Biochemist: Which surface does this minibinder cover on its target, a TNase-like domain-containing protein from Bacteroidota?

The target is: MQYNAKAPYVVETHWQIDEVLDGDSIIICNQFTRMKKEIRLYGLDAPEVKLNRKMIEDEEKSHLPAHYLLQLGLKSLYFVLSVAPPKTPVTIITEQDNYYDYWNRQLGYVILPGGECLNDLLLINGYAKAVQQYYCGRLAEFQKLNRQAQLNRVGLYRDVKVF

The starting binder is: SRARLRRSLIQLAEEAERHGNRTVVSVAQILLELLDKGLISERQVRRVLTDLAQDPEAFPIMAHVDWDPEDMEEFEEAYERAR

Backbone model:
Amino acid sequence: MQYNAKAPYVVETHWQIDEVLDGDSIIICNQFTRMKKEIRLYGLDAPEVKLNRKMIEDEEKSHLPAHYLLQLGLKSLYFVLSVAPPKTPVTIITEQDNYYDYWNRQLGYVILPGGECLNDLLLINGYAKAVQQYYCGRLAEFQKLNRQAQLNRVGLYRDVKVF
Amino acid sequence: SRARLRRSLIQLAEEAERHGNRTVVSVAQILLELLDKGLISERQVRRVLTDLAQDPEAFPIMAHVDWDPEDMEEFEEAYERAR
């Protein structure tokens, strides 16, 4: 098996949370340079907190009204803010060969001060689903976490079977 | 101001409860809690509310709330664009 041998990582320390945009996107700020950039979390998708084409597609797929989908997105946003509020120091781990998404946002695993990975926390607690669109080396593990959250009806899965 | 936005969110929750829309009640309460804890900005709250205004079940409820006039104008524009 060769998966880890072929995916060198870029590890960035000395960043902090500047703003949480939704359950799968954050703005980080470098503690020394004050440079800001957006990080899109690897391997997962959370309900949107703003009306856009994705939310319209989600409404059609789920048959749920837009305000209900917005509520779910706010619950995911609230969860992220509860574990990674503004000014929380973070380490970003990005796979060198899979650095940007289609929209040129940097993809990443976000490591919290306790060593926990925010991507894992969202999936374990049922506030995001695993998706191939934001592929990463840990996607298979993420899919297992997502299925367990669904089976255990945790997080958003307390309210809906699919989002 | 923050104080006015906070009062408007309280009114939104009350108005949504009167209309039997528990989801809008929840949205208002979540935004209020995040704002009170200083976890999100007023700008982010307004963006969420503007998106909510595009929902035809939510906008009539929002229309009964005493928003800052600039905010209400933005909500009305969002509703009309989404129609």
């Amino acid at each position: 098996m060769q998966y880890n041998a072929k995916a060198p990582y870029v590890v960035e320390t000395h960043w902090q949370i500047d703003e949480v945009l939704d359950g799968d996107s954050i703005i980080i700020c470098n503690q020394f340079t004050r440079m800001k950039k957006e990080i899109r979390l690897y391997g997962l998708d959370a309900p949107e907190v703003k009306l856009n084409r994705k939310m319209i597609e989600d409404e059609e797929k789920s048959h749920l009204p837009a305000h209900y989908l917005l509520q779910l997105g706010l619950k995911s946003l609230y969860f992220v803010l509860s574990v990674a509020p503004p000014k929380t120091p973070v380490t970003i781990i990005t796979e060198q060969d899979n650095y940007y998404d289609y929209w040129n946002r940097q993809l990443g695993y976000v490591i919290l001060p306790g060593g926990e990975c925010l991507n894992d926390l969202l999936l374990i607690n049922g506030y995001a689903k695993a998706v191939q669109q934001y592929y990463c080396g840990r996607l298979a593990e993420f899919q297992k976490l997502n299925r367990q959250a669904q089976l255990n009806r945790v997080g958003l899965y307390r309210d809906v079977k699919v989002f | 101001s923050r104080a006015r936005l906070r009062r408007s969110l309280i009114q939104l929750a009350e108005e949504a409860e009167r209309h039997g829309n528990r989801t809008v009640v929840s949205v208002a309460q979540i935004l209020l809690e995040l704002l009170d804890k200083g976890l999100i900005s007023e700008r982010q709250v307004r963006r969420v509310l503007t998106d909510l205004a595009q929902d035809p079940e939510a906008f009539p409820i929002m229309a009964h709330v005493d928003w800052d006039p600039e905010d209400m104008e933005e909500f009305e524009e969002a509703y009309e664009r989404a129609r």

Structural biologist: Mainly one face of a target helix, from H67 to L81, plus the strand at V20 and the loop at L51. The binder meets them with its second and third helices and adjoining loops. All structures and binding effects here are computed predictions, not experimental findings. Each step is compared with the parent, the best design so far.

Biochemist: Does L31F compromise binding?

Structural biologist: Yes, predicted binding suffers. In the binder's second helix, L31 only grazes target L74. Phenylalanine gives no reliable pose, perhaps because its ring lacks room.

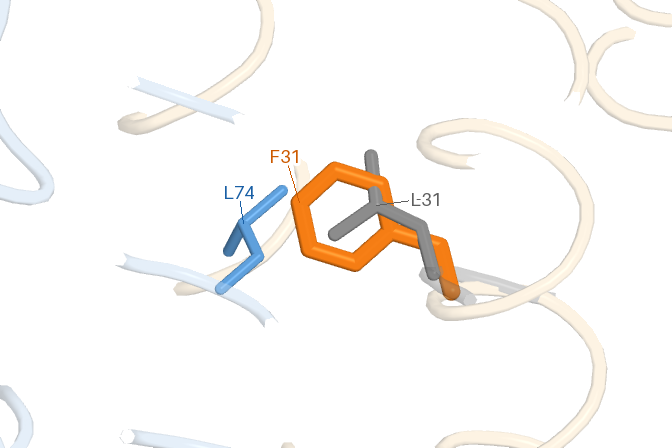
L31F near target L74, with the old side chain gray, the new one orange and target residues blue. Only one of the repeated predictions is pictured each time, with dashes for its possible hydrogen bonds; some don't hold up in repeat predictions, and the text doesn't count them.

Biochemist: What does V27I do to the strength of the complex?

Structural biologist: It is predicted to strengthen it, and joins the parent. This second-helix position keeps target Q71 and L74 and now reaches L70, so the extra methyl group probably fills hydrophobic space.

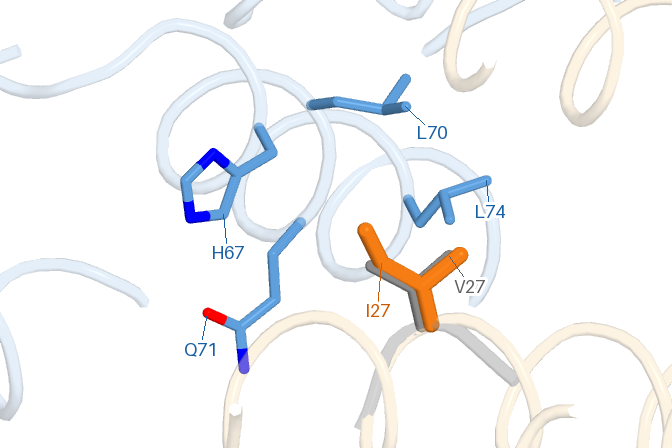
V27I with target H67, L70, Q71 and L74.

Biochemist: Is D51S better, worse or the same?

Structural biologist: Better in the model, so it is kept. In the third helix, aspartate lies against target K50 and L51, while serine retains just the hydrogen bond to that leucine's backbone. Binder R47 gains a salt bridge to target E19, and binder D55 a bond to the target's A66 backbone. A smaller residue may let the helix settle.

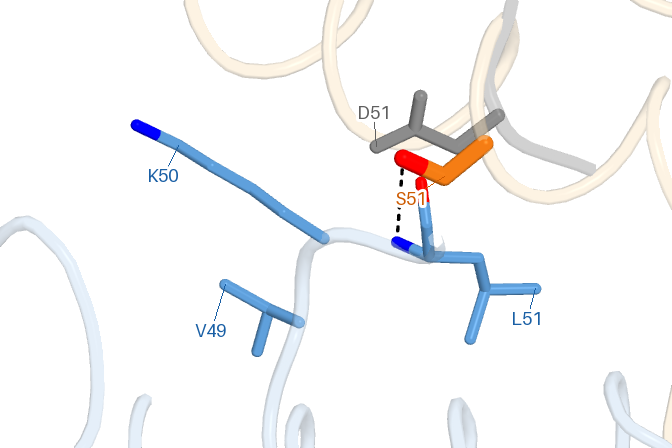
D51S with target V49, K50 and L51.

Biochemist: Is the L39I version a better binder than the parent?

Structural biologist: No, it is predicted to be poorer. This loop residue keeps target L81 and adds P85. Other contacts form too, but binder L52 loses target H67 and binder D55 its bond to target A66. Branching near the backbone may shift the fit.

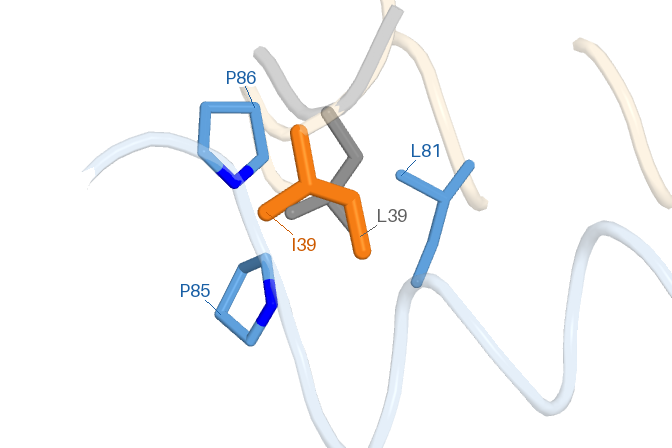
L39I with target L81, P85 and P86.

Biochemist: What is the effect of D55H?

Structural biologist: Neutral, by prediction, so the parent stands. Histidine in this binder loop still rests on target A66 and H67 but drops aspartate's hydrogen bonds to them, suggesting those bonds are dispensable.

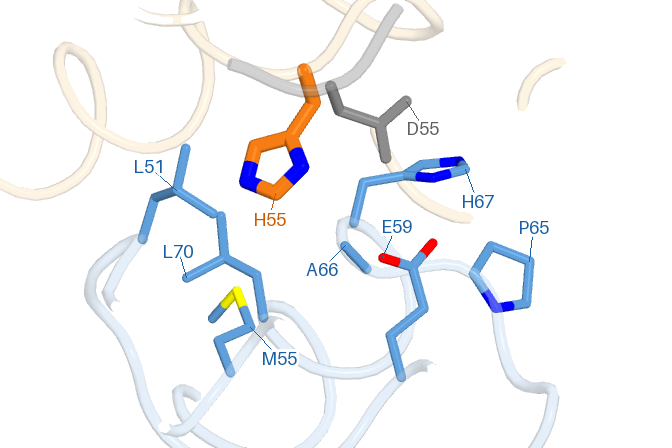
D55H with target residues including E59, A66 and H67.

Biochemist: Does L34G sacrifice binding strength?

Structural biologist: Yes, predicted strength falls sharply. The second-helix leucine covers target Y78 and L81, and with glycine the binder cannot be placed reliably. Glycine likely both removes hydrophobic packing and loosens the helix.

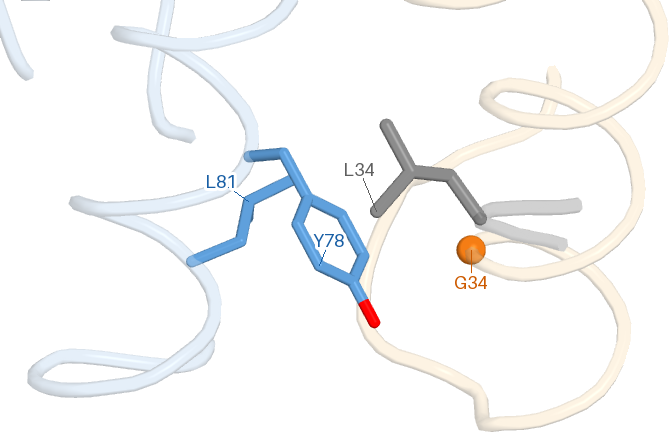
L34G with target Y78 and L81.

Biochemist: Does V48I compromise binding?

Structural biologist: No, it is a predicted improvement and carries forward. The third-helix valine sits against target L70 and L74, whereas isoleucine only brushes those, V49 and L77. Binder S51 and D55 lose backbone bonds to target L51 and A66, so the contacts don't explain the gain.

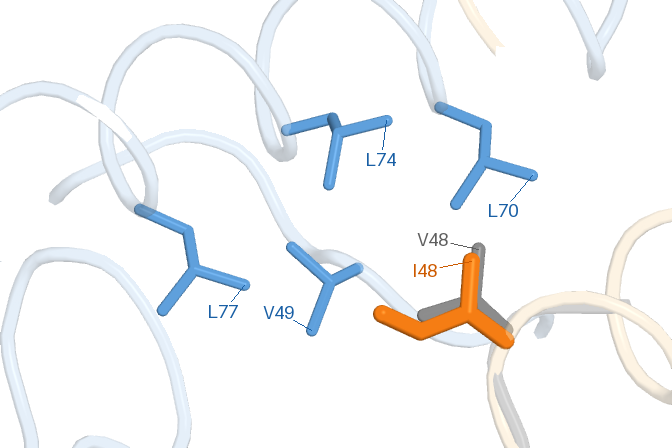
V48I with target V49, L70, L74 and L77.

Biochemist: What does E57Q do to the complex?

Structural biologist: Nothing notable in the model, and it is not kept. Both side chains lean on target H67 from a binder loop, so the charge seems unnecessary.

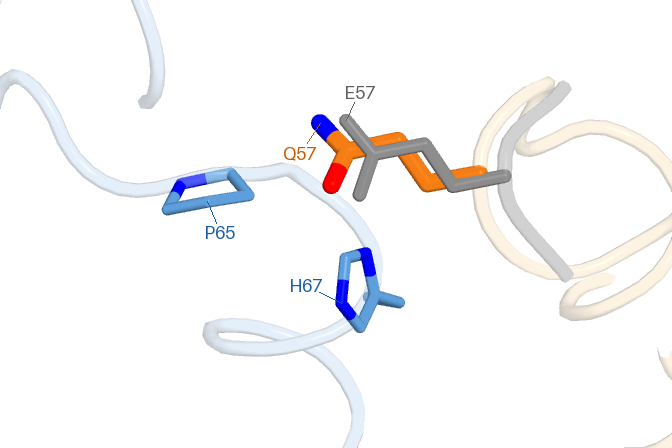
E57Q with target P65 and H67.

Biochemist: Is a step with E33F/L52F better, worse or the same?

Structural biologist: Far worse, as computed. In the parent, second-helix E33 hydrogen-bonds to target Y78, and third-helix L52 nestles against target H67 and L70. The variant has no trustworthy pose. A lost bond or crowding could be responsible, but this step cannot separate the edits.

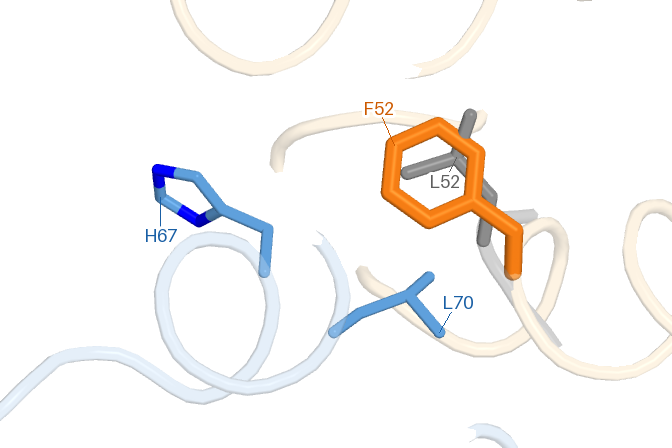
L52F with target H67 and L70.

Biochemist: Does I30M/L34M make a better binder than the parent?

Structural biologist: Yes, by prediction, and it becomes the parent. In the second helix, position 30 keeps target L74 and Y78 and adds K75, while position 34 keeps Y78 and trades L81 for L74. Flexible methionines may mould to this surface, though the credit belongs to the pair.

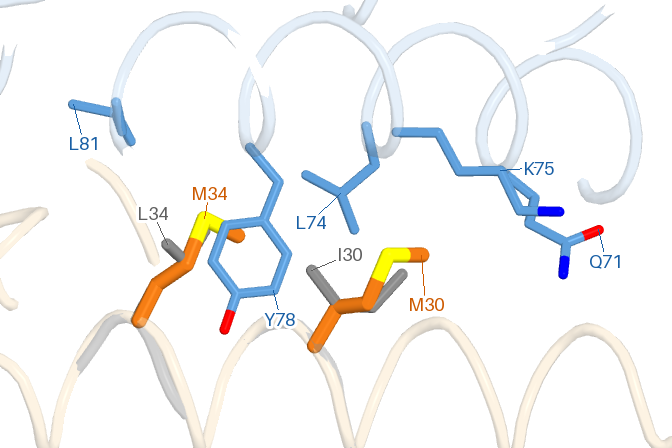
I30M/L34M with target Q71, L74, K75, Y78 and L81.

Biochemist: What is the effect of E57H?

Structural biologist: Neutral in the model, so the parent stays. Histidine lies against target H67 as glutamate does, and gains and losses elsewhere appear to balance.

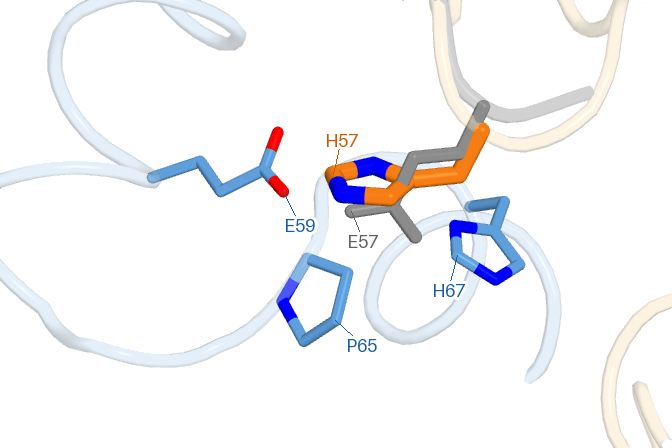
E57H with target E59, P65 and H67.

Biochemist: Does K37I/D55S sacrifice strength?

Structural biologist: No, predicted strength is preserved, though the pair is not adopted. Second-helix position 37 loses its hydrogen bond to target Y78 and hardly reaches it. Serine at 55 still touches target H67, without aspartate's bonds. Removing a negative charge near target E59 may offset those losses.

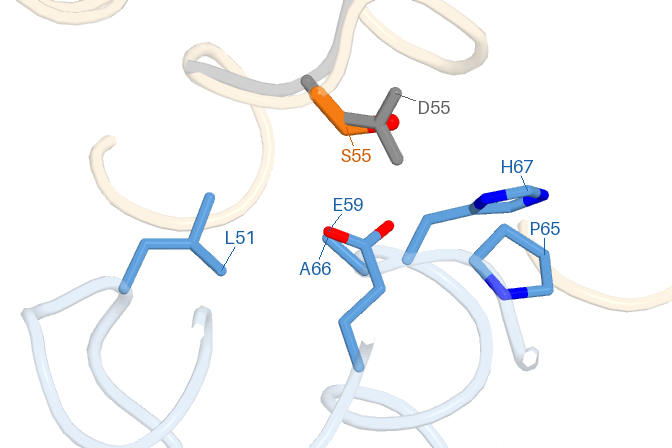
D55S with target residues including E59, A66 and H67.

Biochemist: Does Q44T/E57S compromise binding?

Structural biologist: Yes, modelled binding weakens. Third-helix Q44 hydrogen-bonds to the target's V20 backbone, whereas threonine bonds to E19. Serine at 57 scarcely meets target H67, and binder I48 loses target L74. Either edit could be responsible.

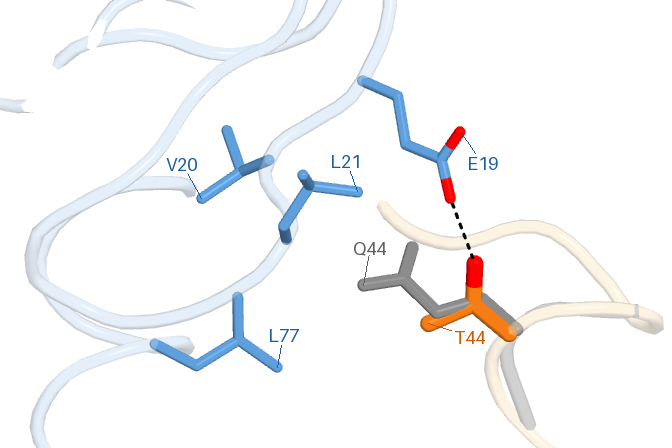
Q44T with target E19, V20, L21 and L77.

Biochemist: What does Q44N do to the strength of the complex?

Structural biologist: It is predicted to weaken it greatly. Asparagine keeps the bond to target V20, and binder S51 gains one to the target's V49 backbone, but binder R47 loses its salt bridge to target E19. The shorter side chain may pull the helix out of position.

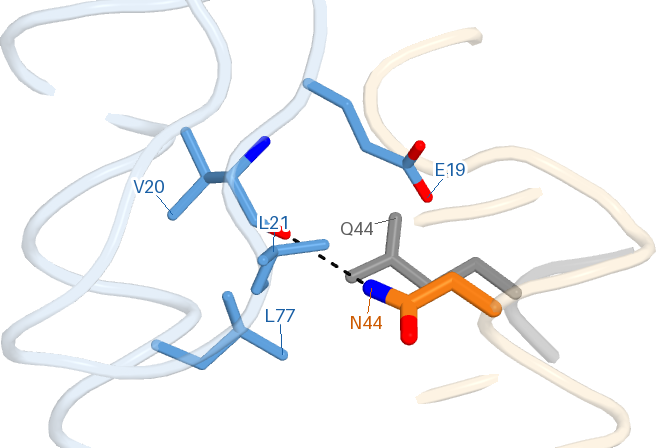
Q44N with target E19, V20, L21 and L77.

Biochemist: Is I40V better, worse or the same?

Structural biologist: About the same by prediction, and it is left out. The shorter loop residue nearly loses target L81, while binder M34 picks that leucine up, possibly compensating.

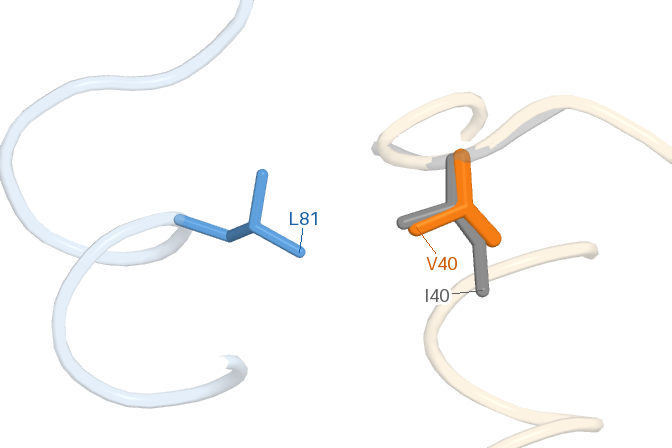
I40V with target L81.

Biochemist: Is the S51I version a better binder?

Structural biologist: No, it is expected to be far poorer. Serine now only skims target V49, K50 and L51, while isoleucine presses on V49 and L74 in a different binding pose. As with aspartate, the larger residue may fit less well.

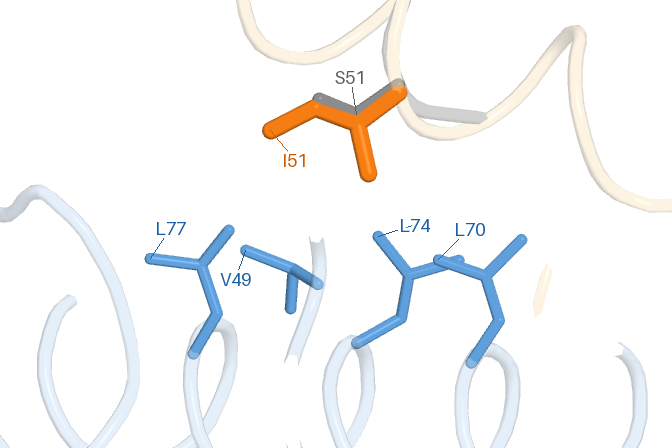
S51I with target V49, L70, L74 and L77, the old binder laid onto the new pose.

Biochemist: And the effect of S26T?

Structural biologist: Strongly negative, in the prediction. The second-helix serine hydrogen-bonds to target Q71, whereas threonine merely rests against it, and binder L39 loses target P85. The added methyl may turn the hydroxyl away.

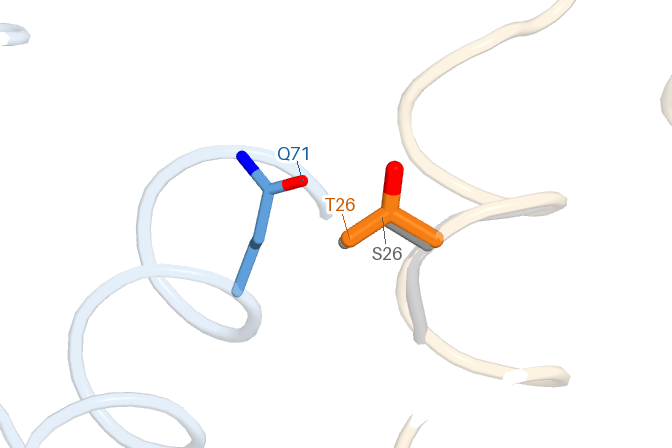
S26T with target Q71.

Biochemist: Which design ranks best overall?

Structural biologist: The one carrying V27I/I30M/L34M/V48I/D51S. Its predicted binding is far better than the start's, and its interface is modelled with confidence.

Its sequence is: SRARLRRSLIQLAEEAERHGNRTVVSIAQMLLEMLDKGLISERQVRRILTSLAQDPEAFPIMAHVDWDPEDMEEFEEAYERAR

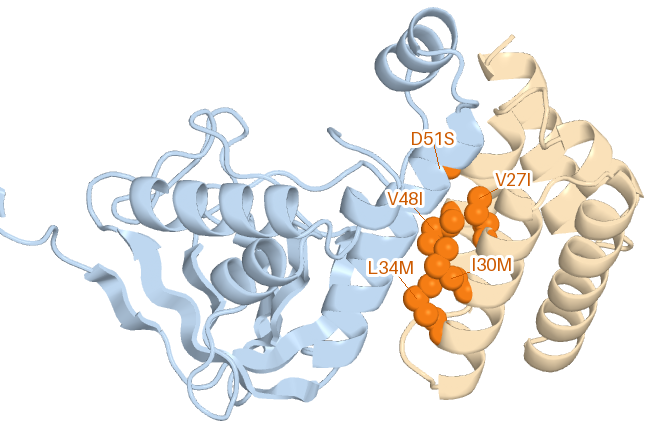
The final complex, target pale blue and binder pale orange, with side chains that differ from the start as orange spheres.

Biochemist: What does this target want from a binder?

Structural biologist: The predictions favor nonaromatic hydrophobic side chains over target L70, L74, Y78 and L81: isoleucine at binder positions 27 and 48, methionines together at 30 and 34, and leucine at 31 and 39. Around that core they favor polar residues of the right size: serine at 26 for target Q71, glutamine at 44 for the target's V20 backbone, and a small serine at 51. Binder R47 pairs with target E19, though no edit tests it directly. Binder positions 40, 55 and 57 look more tolerant.

They disfavor glycine at 34, phenylalanine at 31 or at 33 and 52 together, a shorter side chain at 44, and branching near the backbone at 26, 39 or 51.